The target is nitrogen regulatory protein P-II from Acidithiobacillus.

Target sequence: MHRISAMVQSSRIEDVCKALSVLDVADLTVTEAHGFGRQRGHTTLYPSDGQPFDLLPKAKIEVVVARERLSEVVGFITKAANTGNFGAGKIFVSEILKMVNII

Starting minibinder sequence: SREDLRKEIVTALQNIRPLLESYQKYKGVDLSKEIKKIKDFIKAERKAGDVKKQGRLALKYIEKLIKYIAKIDEELADFINLNKLIMRDAINN

The predicted pose of the binder on its target:
């Protein structure tokens, strides 16, 4: 089992969720967040030359998938989150060691 | 199974193709050769007798593609590399 964590622009949340609803994926969660990443190449929170860091509204969309579905789900998320500008989001893929249901 | 692996390889290649097409459209960079290569690997994988061998040929090309794309746009190269890693893991099991 793998977890896919996608940081996407807030404007893409609905399209990503629609794409995932077609896939019948488990454990879909959406969390609002603010963050920065590769959008400008900045690597620190403290501007070294007075450049502001960018805290734009983002969403974290997480799903759990079987390994065999990993390519399919990554593809759907990528297409739905695409704004025409690469670097507008990020995808993390992690392996789940163990998953159990809480009774 | 062999057919499940074929599907995974084809899907990963089909994830790469629209990344290149979208980049060409929106940034005006000519990637026609690269897009054609990916399309050719998709066709070859669909009809391959030896799914793993054909998948490894595609991986070798994708590694070369990533190096070329990284000179143009590192973020595009990272998205291509994600699909490469997924495909390589499927082949190596």
């Amino acid at each position: 089992m793998h977890r896919i964590s996608a940081m996407v622009q807030s404007s893409r949340i609905e399209d990503v969720c629609k794409a995932l609803s077609v896939l019948d994926v488990a454990d879909l969660t959406v969390t609002e967040a603010h963050g920065f990443g590769r959008q400008r190449g900045h690597t620190t929170l403290y501007p070294s030359d007075g450049q502001p860091f960018d805290l734009l509204p983002k969403a974290k969309i997480e799903v759990v998938v079987a390994r065999e579905r990993l390519s399919e789900v990554v593809g759907f998320i990528t297409k739905a989150a695409n704004t025409g500008n690469f670097g507008a989001g990020k995808i993390f893929v992690s392996e789940i060691l163990k998953m159990v249901n809480i009774i | 199974s062999r057919e499940d692996l074929r599907k995974e390889i084809v899907t990963a290649l089909q994830n790469i193709r629209p990344l290149l097409e979208s980049y060409q459209k929106y940034k005006g960079v000519d990637l026609s050769k690269e897009i054609k290569k990916i399309k050719d690997f998709i066709k070859a994988e669909r009809k391959a007798g030896d799914v793993k061998k054909q998948g490894r040929l595609a991986l070798k090309y994708i590694e070369k593609l990533i190096k070329y794309i990284a000179k143009i746009d590192e973020e595009l190269a990272d998205f291509i590399n994600l699909n490469k890693l997924i495909m390589r893991d499927a082949i190596n099991n």

Every structure and binding outcome here is computed, not measured.

Put plainly, does Y23V+L76I help or harm binding?

Prediction: Neither, really, so the starting design remains the baseline. The binder's Tyr23 in helix 1 and Leu76 in helix 4 both rest against the target's Phe86. The shorter Val23 loses that contact, while Ile76 keeps it, and the binder's Glu8 gains a hydrogen bond to the target's Ser71. The ring at position 23 appears dispensable in this pairing.

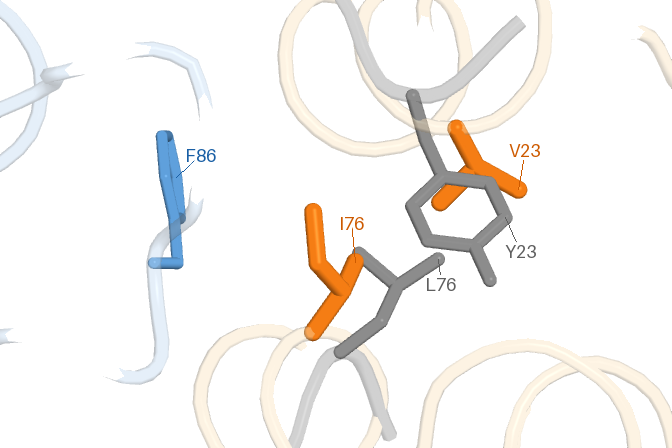
Y23V+L76I beside the target's Phe86, with old side chains in gray, new ones in orange and target residues in blue. Each close-up shows one of several predicted models, with close polar atoms joined by dashes; the text counts only contacts that most of the models share.

If we make N15L, do we lose affinity?

Prediction: Yes, modelled affinity falls sharply. The binder's Asn15, in helix 1, hydrogen-bonds to the backbone of the target's Ser71. Leucine is similar in size but has no polar group to make that bond, which may be why the variant cannot be placed reliably on the target. Asparagine stays.

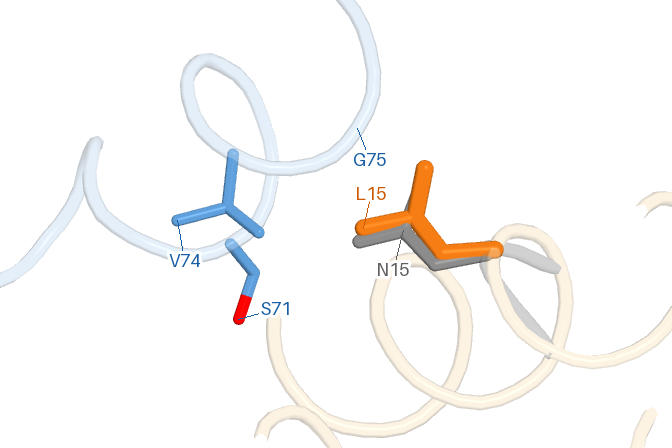
N15L, laid onto the earlier design's pose, near the target's Ser71, Val74 and Gly75.

Should D4Q+L19A be avoided?

Prediction: No, it boosts predicted binding and becomes the baseline. In the binder's helix 1, Asp4 has no lasting contact, whereas Gln4 lies against the target's Glu68 and hydrogen-bonds to its backbone. A neutral amide plausibly suits that acidic neighbour better than another acid does. Further along, trimming Leu19 to alanine gives up most of its contact with the target's Phe86.

Other contacts shift too: the binder's Glu8 and Leu82 meet the target's Glu68 and Val74, respectively, while the binder's Ser22 loses its hydrogen bond to the target's Asn82. Neither mutation can be credited alone.

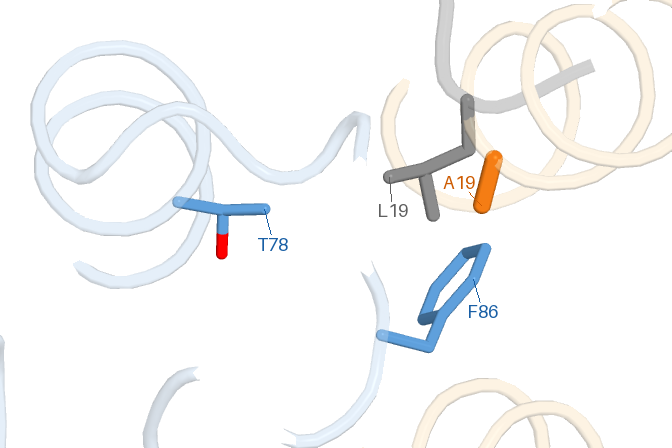
L19A near the target's Thr78 and Phe86.

Could E8R+I86L boost the binder's affinity for the target?

Prediction: No, it is expected to reduce binding, and the baseline stands. The binder's Glu8, in helix 1, forms a salt bridge with the target's Arg67. Arg8 still touches the target's Arg67 and Glu68, but replaces the bridge with a meeting of like charges. In helix 4, Leu86 keeps isoleucine's contact with the target's Leu70 and trades Ser71 for Val74. The charge reversal is a plausible cause, though the pair does not isolate it.

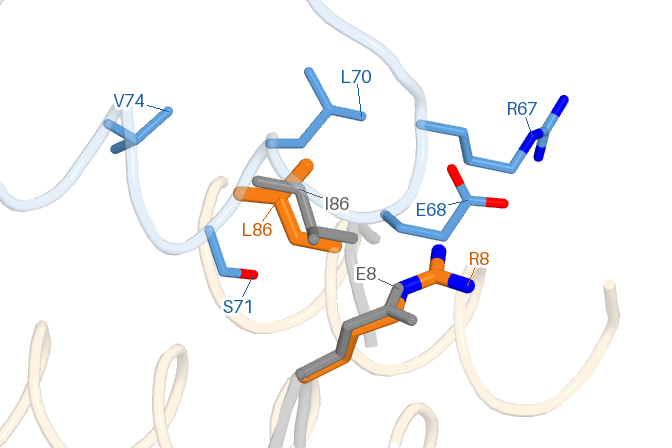
E8R+I86L with the target's Arg67, Glu68, Leu70, Ser71 and Val74.

Is L76R+L82F affinity-enhancing, affinity-reducing or affinity-neutral?

Prediction: Strongly affinity-reducing in the model, so it is set aside. In the binder's helix 4, Leu76 touches the target's Phe86, and Leu82 nestles among the target's Val74, Ile91 and Val93. The variant has no dependable bound position. A charge beside the aromatic ring, a bulky ring in the hydrophobic patch, or both could spoil the fit.

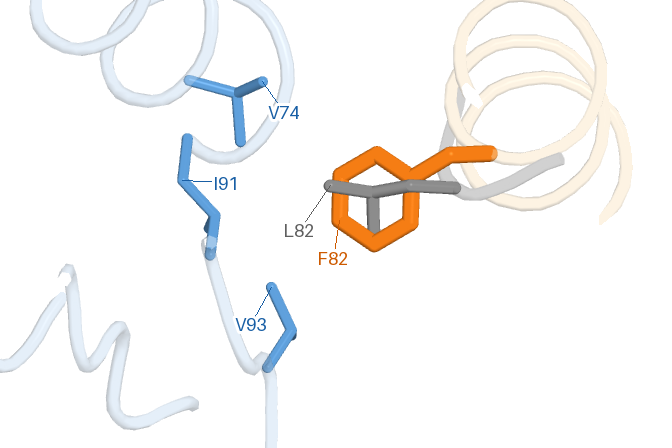
L82F among the target's Val74, Ile91 and Val93.

Judge the A19K variant: does binding to the target drop?

Prediction: No, computed binding holds steady, and the baseline keeps alanine. The binder's Ala19 only grazes the target's Phe86, and the much longer lysine merely brushes Phe86 and Thr78. Elsewhere, the binder's Tyr26 gains a hydrogen bond to the backbone of the target's Gly84, while its Leu82 leaves the target's Val74. Position 19 seems to have room for quite different side chains.

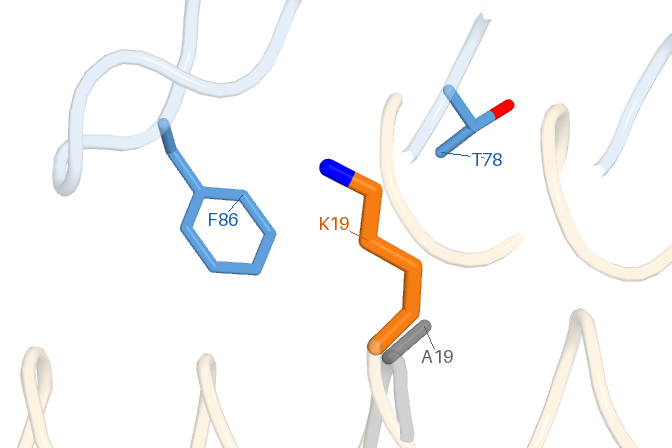
A19K near the target's Thr78 and Phe86.

In plain terms, does F79Y help or harm binding?

Prediction: It helps, and the variant becomes the baseline. The binder's Phe79, in helix 4, sits against the target's Thr78. Tyrosine preserves that contact, adds a hydrogen bond to the same threonine and also reaches the target's Val74. Threonine offers both a methyl group and a hydroxyl, so a ring with a polar tip probably matches it better than a bare ring.

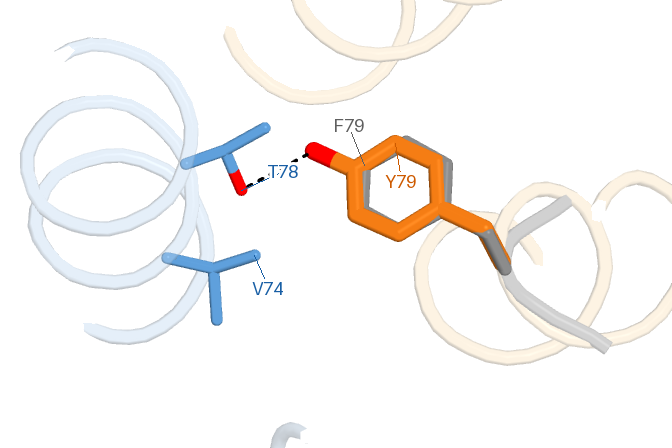
F79Y beside the target's Val74 and Thr78.

If we make E8S, do we lose affinity?

Prediction: Yes, predicted affinity falls, so glutamate stays. The binder's Ser8 keeps its main-chain hydrogen bond to the target's Ser71 and adds a bond to the backbone of the target's Glu68. However, the salt bridge to Arg67 is gone, and the binder's Tyr79 slips off the target's Val74. A short polar side chain seems a poor substitute for the charge pair.

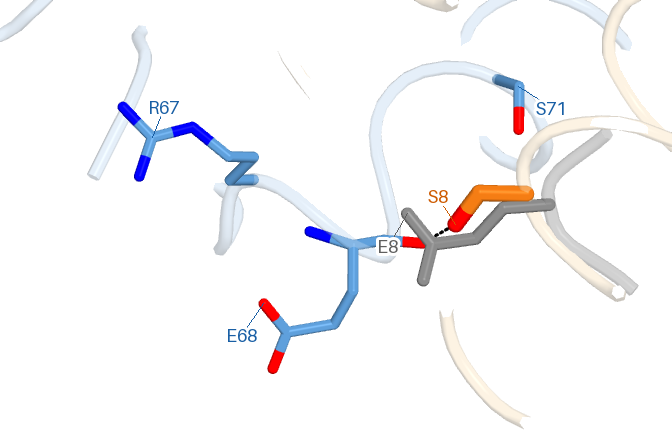
E8S with the target's Arg67, Glu68 and Ser71.

Should N15H be avoided?

Prediction: Yes, modelled binding drops steeply, and the mutation is not kept. Histidine can form hydrogen bonds, yet no convincing complex emerges. Its ring may be too bulky, or wrongly angled, to reproduce the bond from the binder's Asn15 to the backbone of the target's Ser71. Polarity alone appears insufficient here.

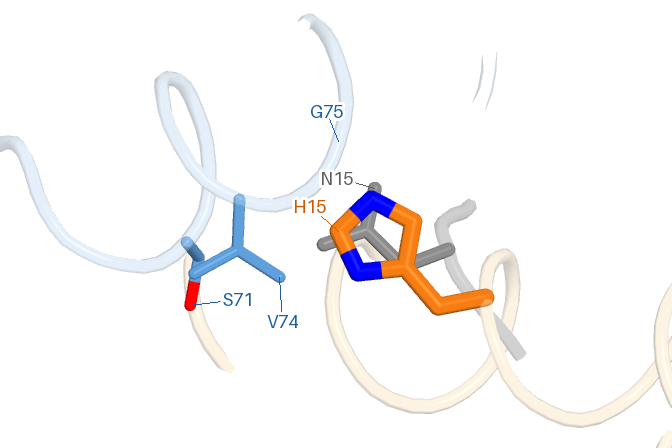
N15H near the target's Ser71, Val74 and Gly75.

Could N83L strengthen the binder's hold on the target?

Prediction: No, it is expected to weaken binding greatly, and the baseline is unchanged. The binder's Asn83, in helix 4, hardly meets the target's Val74, and the same is true of leucine. The binder's Glu8 loses its main-chain bond to the target's Ser71, while its Asp73 and Glu75 gain contacts with the target's Arg38. These shifts do not explain so large a loss.

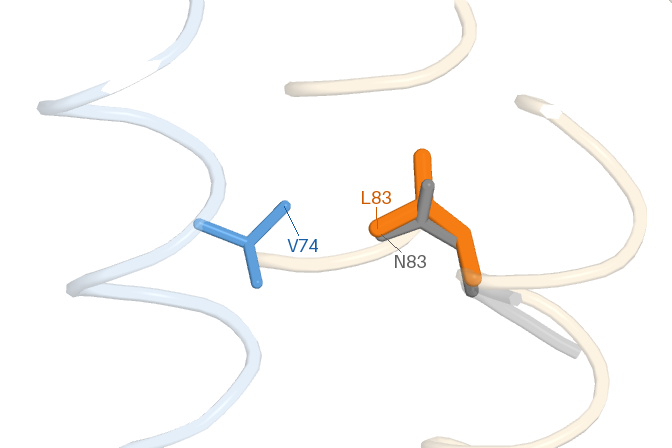
N83L beside the target's Val74.

How should P18Y be categorised: affinity-enhancing, affinity-reducing or affinity-neutral?

Prediction: Affinity-enhancing in the model, and it joins the baseline. The binder's Pro18, in helix 1, makes no consistent contact with the target. Tyr18 lies across the target's Thr78 and Lys79 and hydrogen-bonds to its Asn82, which also regains its bond with the binder's Ser22. The ring probably covers nonpolar parts of these side chains while offering a hydroxyl to the amide. Removing a proline may also steady the helix.

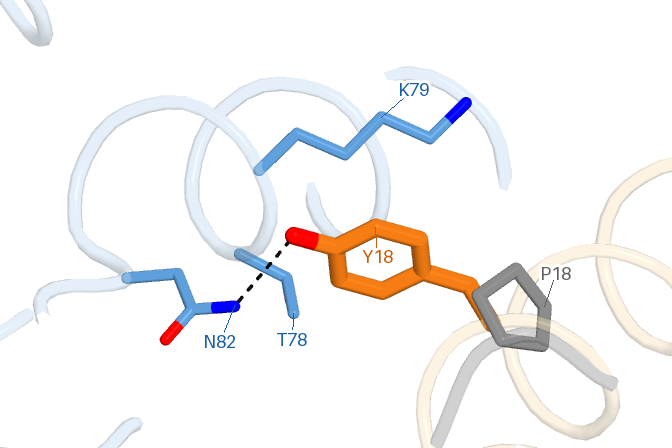
P18Y with the target's Thr78, Lys79 and Asn82.

Judge the Y18Q variant: does binding drop?

Prediction: Yes, computed binding drops, so tyrosine stays. The binder's Gln18 only skims the target's Lys79 and loses the contacts with Thr78 and Asn82. Glutamine is comfortable in helices, which suggests that tyrosine contributes through its own contacts, beyond simply replacing proline.

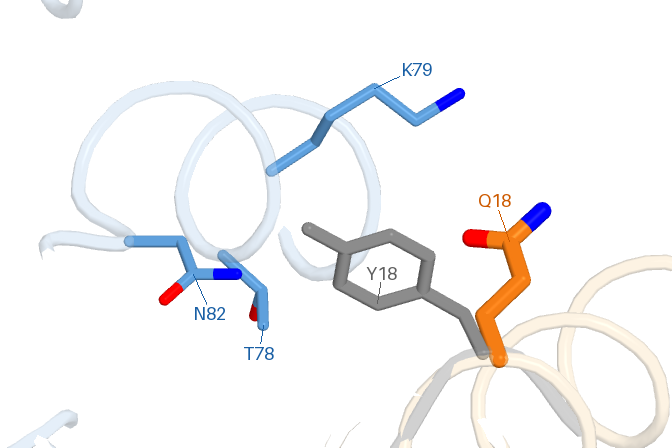
Y18Q near the target's Thr78, Lys79 and Asn82.

Simply put, does N15Q help or harm binding?

Prediction: It harms predicted binding severely and is discarded. Glutamine carries the same amide as the binder's Asn15 on a side chain one carbon longer, yet the variant finds no reliable seat on the target. Together with leucine and histidine, this suggests that the bond to the backbone of the target's Ser71 needs both asparagine's chemistry and its short reach.

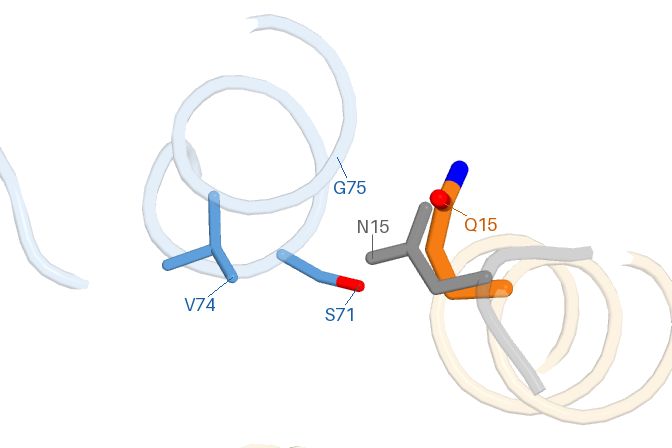
N15Q beside the target's Ser71, Val74 and Gly75.

If we make E8I+D89N, do we lose affinity?

Prediction: Yes, modelled affinity falls, and both acids are retained. The binder's Glu8 and Asp89 form salt bridges to the target's Arg67 from helices 1 and 4. Ile8 keeps the contacts with the target's Glu68 and Ser71, but neither bridge survives, and Asn89 scarcely reaches the arginine. Lost charge pairing is the likely cause, though each mutation's share is unknown.

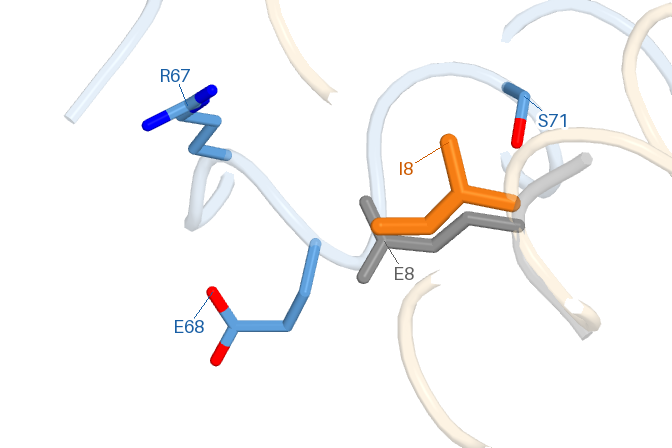
E8I with the target's Arg67, Glu68 and Ser71.

Should S22N+E75L be avoided?

Prediction: Yes, expected binding drops a long way, and the baseline stands. The binder's Ser22, in helix 1, hydrogen-bonds to the target's Asn82, and its Glu75, in helix 4, leans on the target's Arg38. Asparagine may be too long for the first site, and leucine removes a negative charge beside the arginine. With no trustworthy model of the variant's complex, both explanations are tentative.

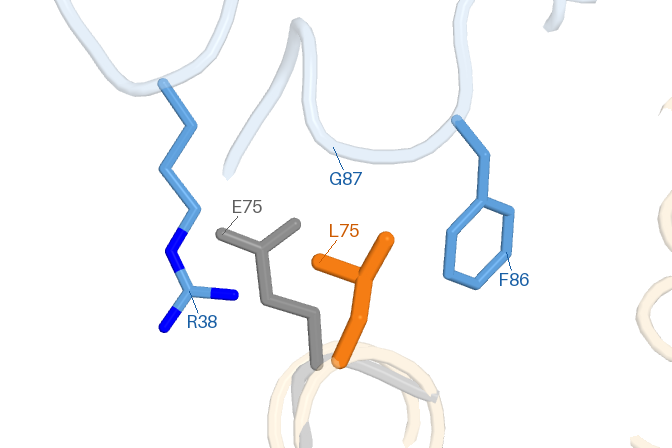
E75L, laid onto the earlier design's pose, near the target's Arg38, Phe86 and Gly87.

Could Y18D+Y26E boost affinity for the target?

Prediction: No, it is expected to reduce binding and is not carried forward. The binder's Asp18 forms a salt bridge with the target's Lys79 but gives up tyrosine's packing, and the target's Asn82 loses its bonds to binder positions 18 and 22. Later in helix 1, Tyr26 rests on the target's Gly84, whereas Glu26 only grazes Gly84 and Asn85. An added charge pair apparently cannot make up for these losses.

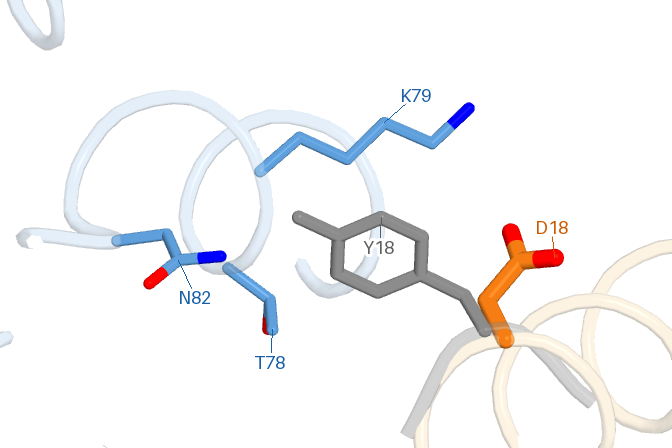
Y18D with the target's Thr78, Lys79 and Asn82.

Does Y26N+N93Q count as affinity-enhancing, affinity-reducing or affinity-neutral?

Prediction: Affinity-neutral in the model, leaving the baseline as it is. The binder's Asn26 still sits on the target's Gly84 and adds a hydrogen bond to its backbone. At the binder's tail, Gln93 settles against the target's Arg67, which Asn93 hardly reaches. The binder's Ala19 and Tyr79 also gain contact with the target's Phe86. These additions may merely offset the loss of the ring.

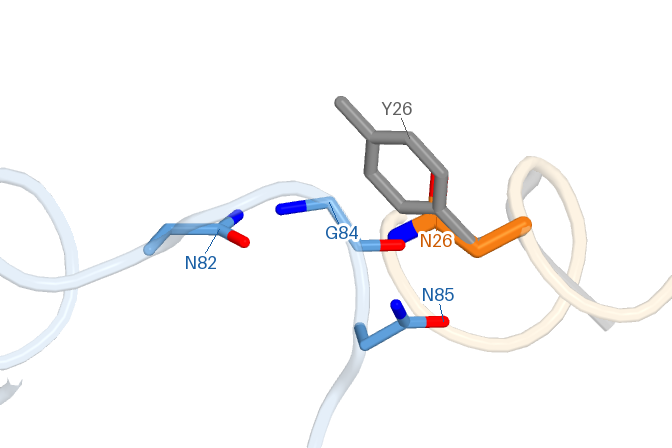
Y26N near the target's Asn82, Gly84 and Asn85.

Judge the K27F+L82Y variant: does binding to the target drop?

Prediction: Yes, computed binding drops sharply, and neither mutation is kept. In the baseline, the binder's Lys27 in helix 1 just brushes the target's Phe86, and its Leu82 contacts the target's Val93. The variant cannot be positioned with confidence. As with L76R+L82F, a ring at position 82 may crowd the target's strand, but in both cases the partner mutation could be responsible.

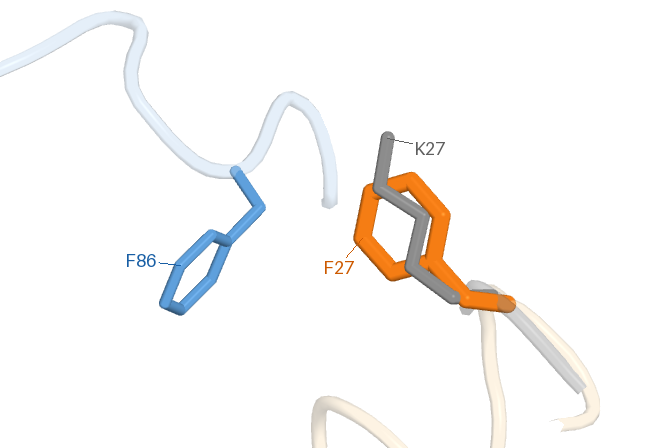
K27F, laid onto the earlier design's pose, beside the target's Phe86.

Put plainly, does K27V+N83L help or harm binding?

Prediction: It harms modelled binding, so the baseline stays. The binder's Val27 loses lysine's faint contact with the target's Phe86, and its Leu83 remains at the fringe of the target's Val74. The target's Ser71 loses contacts with the binder's Glu8 and Ile86. N83L alone also breaks the Glu8 bond, so it may subtly shift how the binder sits; the effect of K27V is not isolated.

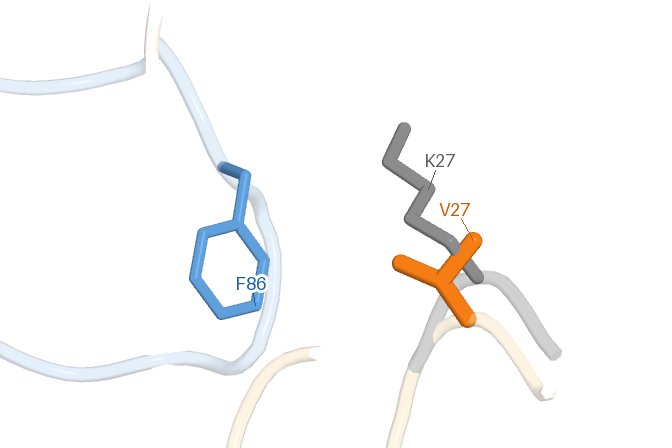
K27V beside the target's Phe86.

Which design comes out best overall?

Prediction: The starting design with D4Q+P18Y+L19A+F79Y. It is predicted to bind far better than the start, with a confidently modelled interface.

Final sequence: SREQLRKEIVTALQNIRYALESYQKYKGVDLSKEIKKIKDFIKAERKAGDVKKQGRLALKYIEKLIKYIAKIDEELADYINLNKLIMRDAINN

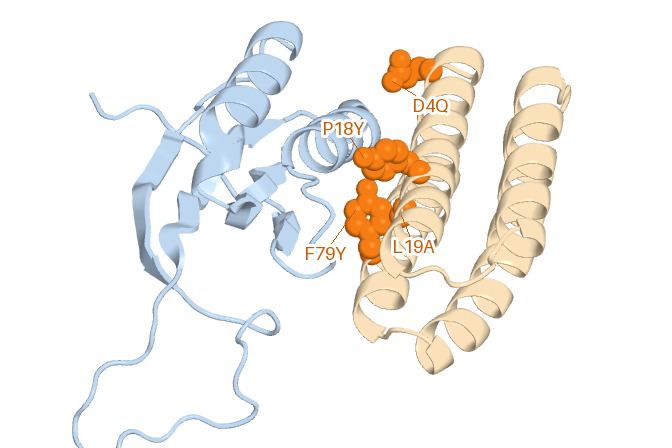
The whole final complex, with the target in pale blue, the binder in pale orange and the side chains of D4Q+P18Y+L19A+F79Y as orange spheres.

What does this target want from a binder?

The predictions favor a face built from binder helices 1 and 4 that follows the target's helix from Arg67 to Lys79 and continues onto the loop bearing Phe86. At one end, they favor acids at binder positions 8 and 89 to pair with the target's Arg67. In the middle, they favor the binder's short Asn15 against the backbone of the target's Ser71. Further along, tyrosines at binder positions 18 and 79 combine packing with hydrogen bonds around the target's Thr78 and Asn82.

The favored binder also keeps aliphatic Leu76, Leu82 and Ile86 against the target's Phe86, Val93 and Leu70, respectively, a small polar Ser22 by the target's Asn82, and acidic Glu74 and Glu75 by the target's Arg38. Its Gln4 and Ala19 are supported as a pair, while positions 19, 23, 26 and 93 tolerate some change.

The predictions disfavor replacing the binder's Asn15, removing the charge at position 8 or the ring at 18, and placing leucine at 83, even though that position makes little direct contact. On the less certain evidence of paired mutations, they also disfavor aromatic rings at 82, arginine at 76 and the combination S22N+E75L.